Student: A phenylalanine, paired with another on a strand, marks the site on this target, a response regulatory domain-containing protein from Lachnospiraceae.

The target sequence is: MNSDLSDSIAEKTVSCLLIDDRQDKNWLVEVLKLFLYEEKEIELGCLNNEIDAINLAFDLGFRLIEIKPSLTRLKGTTKMLDLRKIMSSKEDSLFPFFFINIDDGIIADQYCGELLIYKKEKFDLITDILKRNNVKFHY

The starting minibinder, 67 residues long, is: SRRRLVLDLLYRGVTGGPNALELMARLGDAVKAGDEDDIVETLREIADEIEDQQPELAEEIRRDASQ

Backbone model:
Amino acid sequence: MNSDLSDSIAEKTVSCLLIDDRQDKNWLVEVLKLFLYEEKEIELGCLNNEIDAINLAFDLGFRLIEIKPSLTRLKGTTKMLDLRKIMSSKEDSLFPFFFINIDDGIIADQYCGELLIYKKEKFDLITDILKRNNVKFHY
Amino acid sequence: SRRRLVLDLLYRGVTGGPNALELMARLGDAVKAGDEDDIVETLREIADEIEDQQPELAEEIRRDASQ
Repeated sequence: MNSDLSDSIAEKTVSCLLIDDRQDKNWLVEVLKLFLYEEKEIELGCLNNEIDAINLAFDLGFRLIEIKPSLTRLKGTTKMLDLRKIMSSKEDSLFPFFFINIDDGIIADQYCGELLIYKKEKFDLITDILKRNNVKFHY
Repeated sequence: SRRRLVLDLLYRGVTGGPNALELMARLGDAVKAGDEDDIVETLREIADEIEDQQPELAEEIRRDASQ
């Protein structure tokens, strides 16, 4: 078991997409919907000083699992991730959290601007979504 | 890359010195502020802090901070 983001990327066959245009959020809703259909575990990461994001995670029903020196980790399920609430965040970010990790599916992180896709069959669907929405990206 | 390393350090948490917890908190603050110079300075301090216990990681941090 590898909960380390770096180790997960290095050890798994992962398709990585770097998102160059982060202003339009419509594509992200479509991408996340591909993974929210099944009940899966989700980990949310928030920087400790992102108080609004942490409070939102609690409001959605997520449970605190660990407070690290700079990062708060919360756990819940795909049914708790209300896309309307998370997409209403400030315009200069894709979502309020530092990262969204849907177990065995996808990691979306705001800092690197990356989608790390563990479900290979979803990769073509995601790139089609990005292309339809005119989102610039590269591998 | 430096950004990938920063994300990994924030997720894992780094131990290995009396100031490691404070430095990790500073790294998070620098990332939220988007202050790249502060990120680089904090990374170098982290490398110095952990060098005795984790010399290979310290070298990786210094290398990526210098890009």

How do they meet?

Tutor: Every structure and outcome here is a computational prediction, not an assay measurement. That phenylalanine is target F98, touched by the binder's L7 and L10 from helix 1 and V31 from helix 2. Binder Y11 lies against the neighbouring target F99.

Student: What does L7->E + G28->F do?

Tutor: The design ranks lower than the start, with no reliable placement on the target. L7 rests against target L5, F98, D109 and C112, where glutamate would probably bury a charge beside another acid. Phenylalanine might also crowd target L47, N49 and S70, which G28 only grazes.

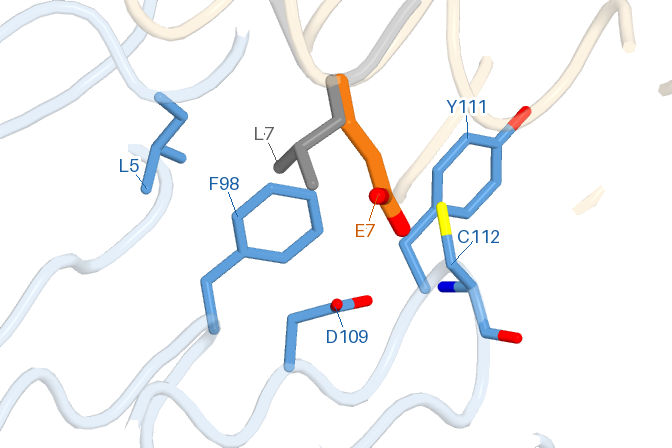
L7->E is overlaid on the earlier pose near target F98 and D109, with the old side chain gray, the new orange and target residues blue. Here and below, any dashes link polar atoms that lie close in one sampled model; the text follows the consensus of the predictions, so the two can differ.

Student: And R4->I + D8->R?

Tutor: This is a poorer predicted binder than the start, and its position is uncertain. Isoleucine cannot keep R4's salt bridge to target E114, which may matter more than D8's faint contact with target S6.

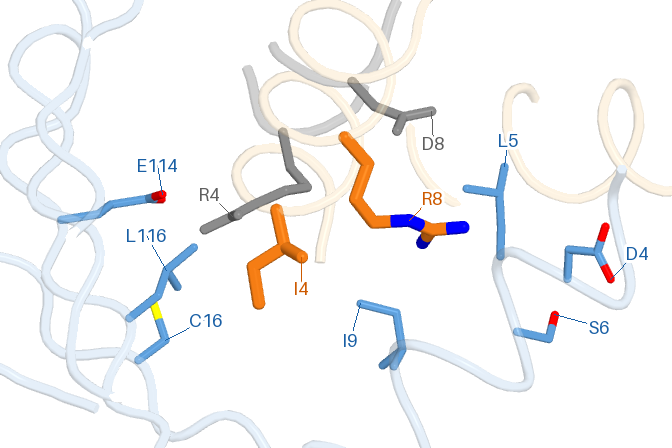
R4->I + D8->R is shown near target S6 and E114.

Student: How about V6->P + R12->M?

Tutor: It ranks below the start, without a settled pose. V6 leans on target Y111, and proline, lacking a backbone NH, may distort helix 1. R12 bonds to target K68 through its backbone, which methionine could in principle preserve.

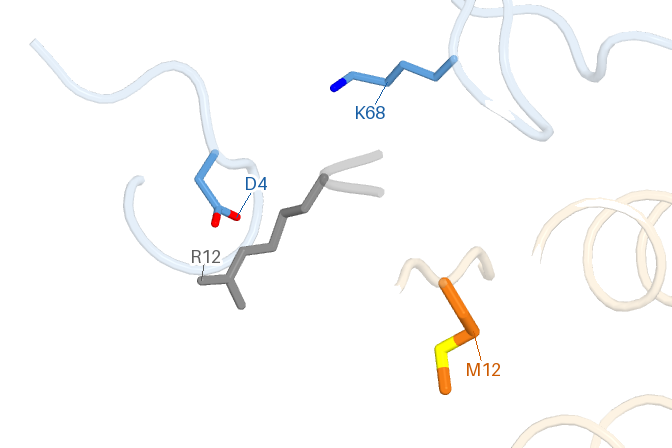
R12->M is laid onto the earlier pose beside target D4 and K68.

Student: What about Y11->L alone?

Tutor: That ranks lower than the start. Y11 touches target S3, D4, L5, L71 and F99, hydrogen-bonds to target E43, and makes a backbone bond with target K68. The variant has no dependable pose, plausibly because leucine lacks both the ring and the hydroxyl.

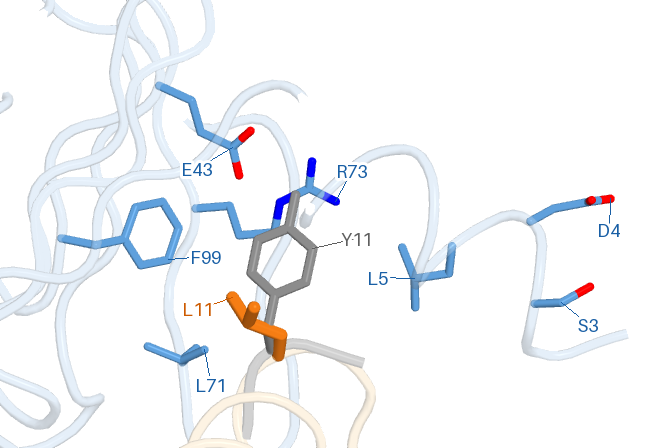
Y11->L appears among target L5, E43, L71 and F99.

Student: And R3->A + M24->Y?

Tutor: The pair makes a poorer predicted binder than the start, with no clear placement. R3 lies on target Y111 and bonds to its backbone, though near the like charge of target R22. Alanine gives up that reach, while tyrosine may fit target P69 less well than M24.

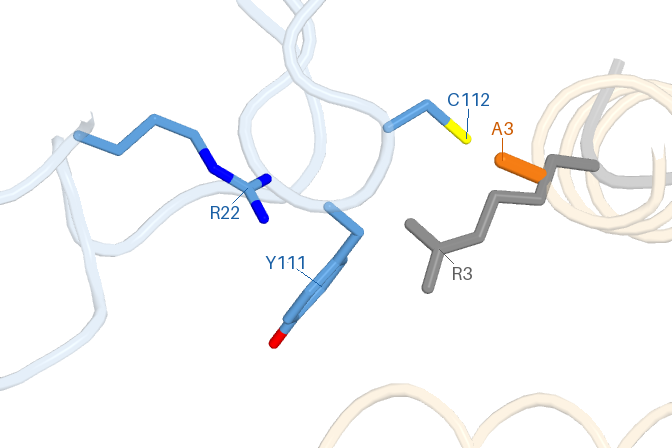
R3->A is drawn with target R22, Y111 and C112.

Student: What follows from L5->Q + Y11->R?

Tutor: A lower rank than the start, and an unresolved pose. Binder L5 has no consistent target contact, so suspicion falls on replacing Y11's ring with a charge beside target L71 and F99.

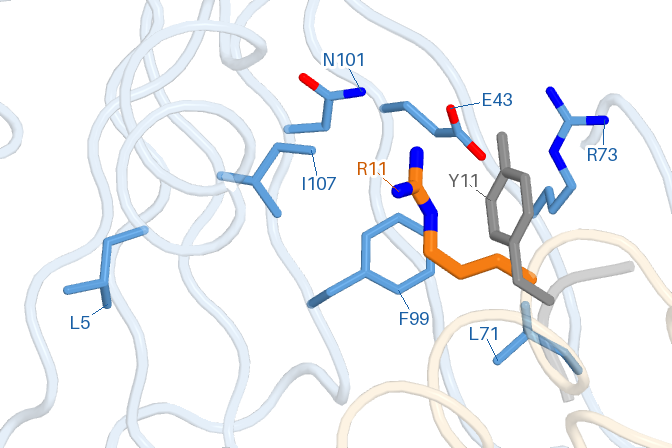
Y11->R is shown with target E43, L71, R73 and F99.

Student: How does R3->Y + L10->R fare?

Tutor: It ranks lower than the start and cannot be placed reliably. Arginine probably suits target F98 less than the nonpolar L10 does, and tyrosine may lose R3's bond to the target Y111 backbone.

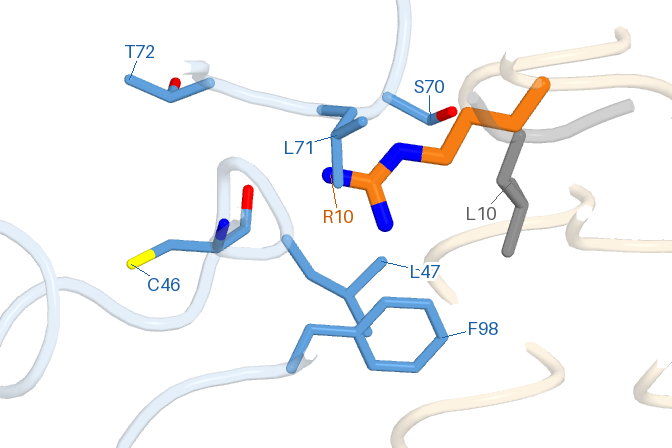
L10->R is superimposed on the earlier pose near target L71 and F98.

Student: What about Y11->L + K32->F?

Tutor: This ranks far higher and becomes the best design so far. L11 touches target L5 and F99. F32 gives up lysine's bond to the target N49 backbone, but keeps contact with target N49 and E50 and adds target L47. Elsewhere, binder L10 gains target L71 and binder A25 gains target P69, while R3 leaves target R22 and R12 loses its backbone bond. Since Y11->L alone ranks lower, the credit goes to F32, probably for covering nonpolar surface.

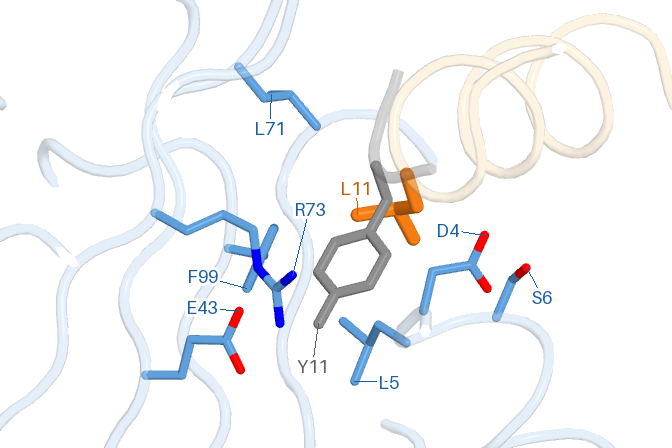
Y11->L is seen near target L5, L71 and F99.

Student: With both carried forward, what does V6->E + L11->N do?

Tutor: It gives a far poorer predicted binder, with no trustworthy pose. V6 meets target Y111, and L11 meets target L5 and F99. Polar replacements probably shed water there for little return.

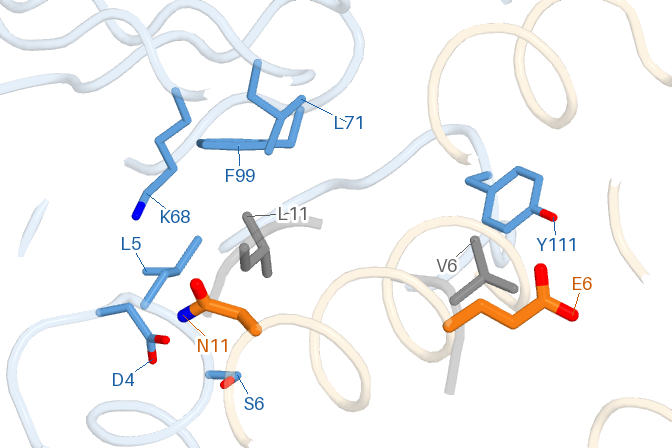
V6->E + L11->N is overlaid on the earlier pose near target L5, F99 and Y111.

Student: And G13->Y + F32->I?

Tutor: That ranks far below the best design so far, and its placement is unclear. Isoleucine may not span target L47, N49 and E50 as the ring does. G13 makes no lasting target contact, but replacing a loop glycine could strain the binder.

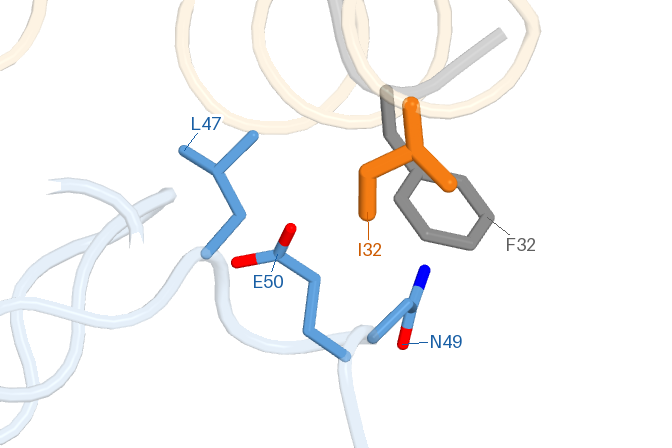
F32->I is drawn beside target L47, N49 and E50.

Student: How about V6->N + D8->A?

Tutor: The design ranks far lower, with no convincing pose. D8 has no stable target contact in the best design so far, so the likelier cause is a polar amide replacing valine against target Y111.

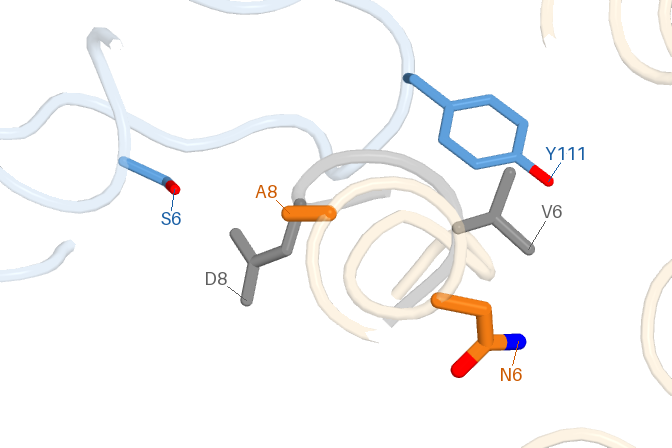
V6->N + D8->A is laid onto the earlier pose beside target S6 and Y111.

Student: What does L7->F do?

Tutor: It makes a better predicted binder and is carried forward. In the preceding best design, L7 touches target F98 and C112. F7 keeps both and also reaches target F99 and D109, so the larger ring seems to fill this aromatic patch more fully.

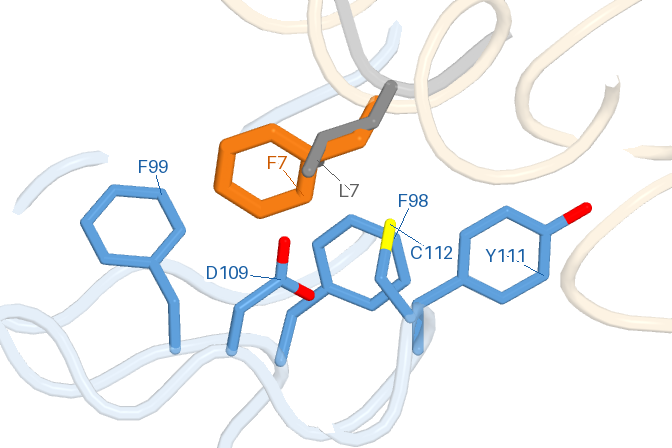
L7->F appears among target F98, F99, D109 and C112.

Student: And L11->Y + R12->N?

Tutor: This ranks higher and becomes the best design so far. L11 at this stage touches target L71 and F99. Tyrosine adds target L5, E43 and R73, hydrogen-bonding to the latter two, plus a backbone bond with target K68. N12 rests on target S3, whereas R12 only skims target K68. Tyrosine looks the larger contributor, but the substitutions are not separated.

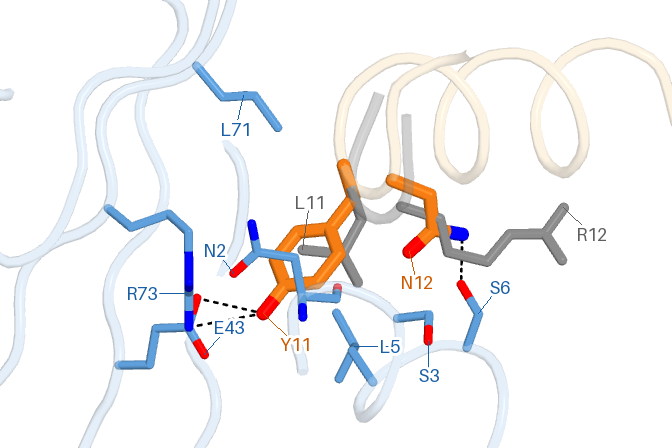
L11->Y + R12->N is shown with target S3, L5, E43 and R73.

Student: From there, what about R3->H + F7->I?

Tutor: It is a far poorer predicted binder. H3 still touches target Y111 and C112 but loses the backbone bond. I7 gains target Y111 but loses target L5 and F99. Binder L10 also leaves target L71, and a new backbone bond from binder M24 to target S70 evidently does not compensate.

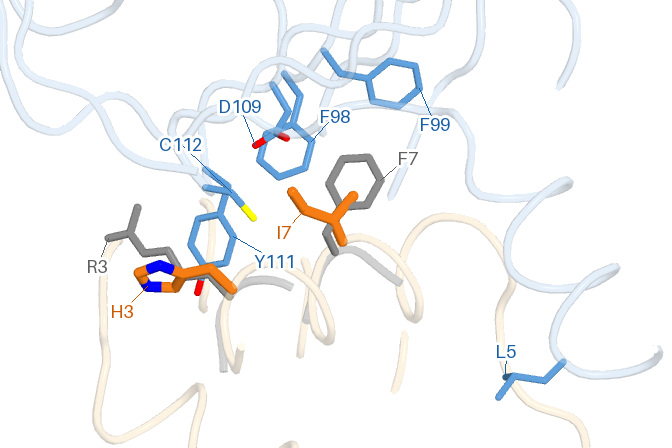
R3->H + F7->I is drawn with target L5, F98, F99 and Y111.

Student: How does Y11->G + F32->T compare?

Tutor: Far lower in rank than the best design so far. Glycine loses tyrosine's network, merely brushing target K68 and L71. T32 hydrogen-bonds to target N49 but loses target L47 and E50. Binder L10 and V31 also part from target L71 and F98 respectively, suggesting both helices loosen.

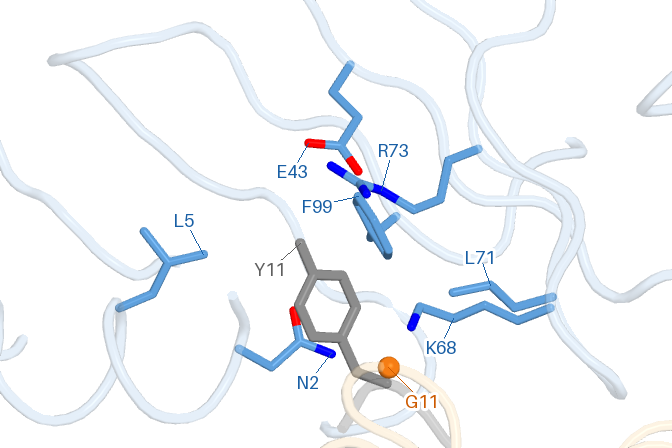
Y11->G is seen near target E43, K68, L71 and R73.

Student: And Y11->P + A25->V?

Tutor: That design ranks far lower. Of tyrosine's partners, proline keeps only target L71, and it may bend the helix: binder R4 loses target C112, and binder L10 loses target L71. V25 touches target P69 just as alanine does.

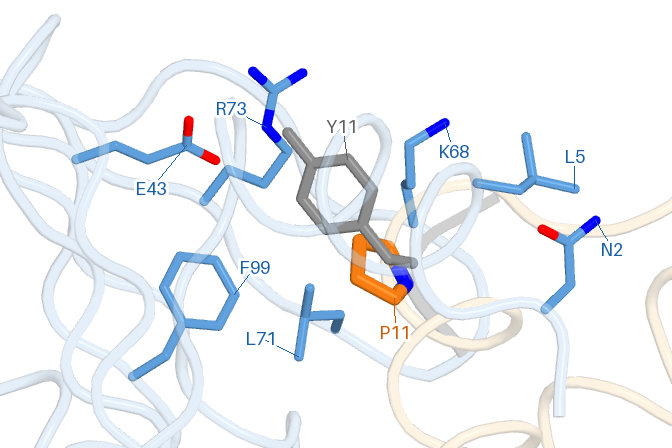
Y11->P appears beside target E43, L71 and F99.

Student: What about Y11->M + F32->K?

Tutor: A far poorer predicted binder results. Methionine retains target L71, F99 and the backbone bond with K68, but loses target L5 and the hydrogen bonds to E43 and R73. Lysine regains its bond to the target N49 backbone but loses target L47. Either substitution could be responsible.

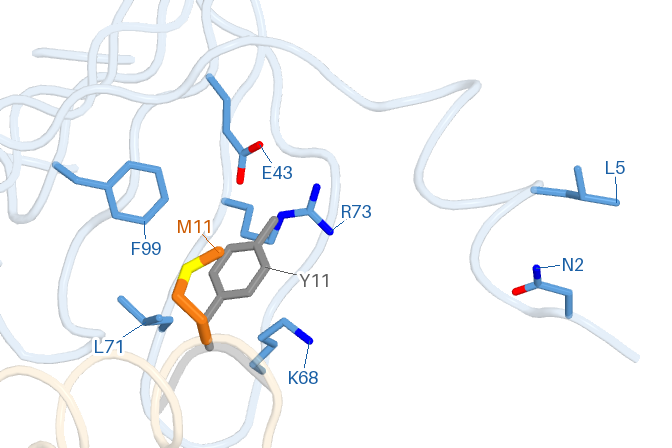
Y11->M is shown among target E43, L71, R73 and F99.

Student: And M24->A + D29->S?

Tutor: It ranks about level, so the best design so far stands. Alanine still touches target P69, while serine loses the hydrogen bond to target N49 and hardly reaches it. Neither methionine's length nor that bond appears essential.

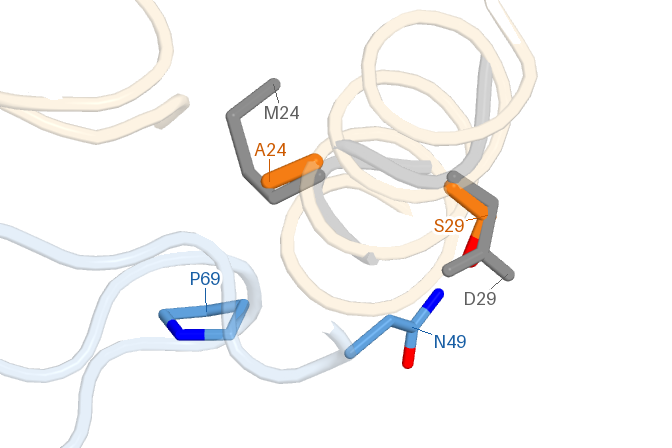
M24->A + D29->S is drawn beside target N49 and P69.

Student: What does L10->Q + N12->L do?

Tutor: It ranks lower than the best design so far. Glutamine rests on target S70 instead of target L71 and F98, probably leaving nonpolar surface less covered. L12 loses target S3 and only grazes target K68.

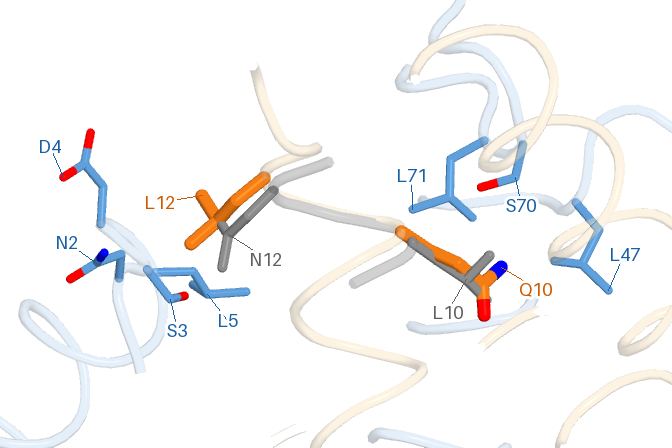
L10->Q + N12->L is shown near target S3, S70 and L71.

Student: Which design is best overall?

Tutor: The one carrying L7->F + R12->N + K32->F, with Y11 restored. It ranks far higher than the start, and its predicted interface is confident.

Its sequence is: SRRRLVFDLLYNGVTGGPNALELMARLGDAVFAGDEDDIVETLREIADEIEDQQPELAEEIRRDASQ

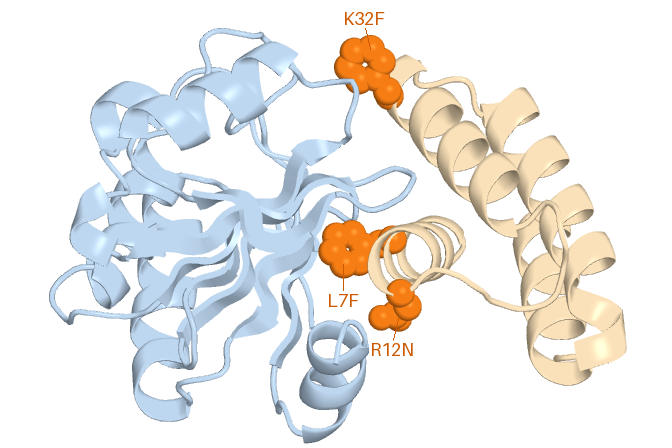
The whole final complex has the target pale blue, the binder pale orange, and side chains that differ from the start as orange spheres.

Student: So what does this target want from a binder?

Tutor: The predictions favor three aromatic anchors: F7 against target F98 and F99, F32 against target L47, and Y11, whose ring covers target L71 and F99 while its hydroxyl reaches target E43 and R73. Around them, they favor nonpolar V6 by target Y111 and L10 by target F98, with R3 bonding to the target Y111 backbone and R4 pairing with target D109 and E114. Those supporting preferences are less certain, because they come from paired substitutions.

Binder positions 24 and 29 tolerate smaller side chains, and leucine at 11 is workable alongside F32. The designs to avoid, going by the predictions, put charged or polar side chains at 6, 7 or 10, introduce proline into helix 1, or strip away the anchoring rings.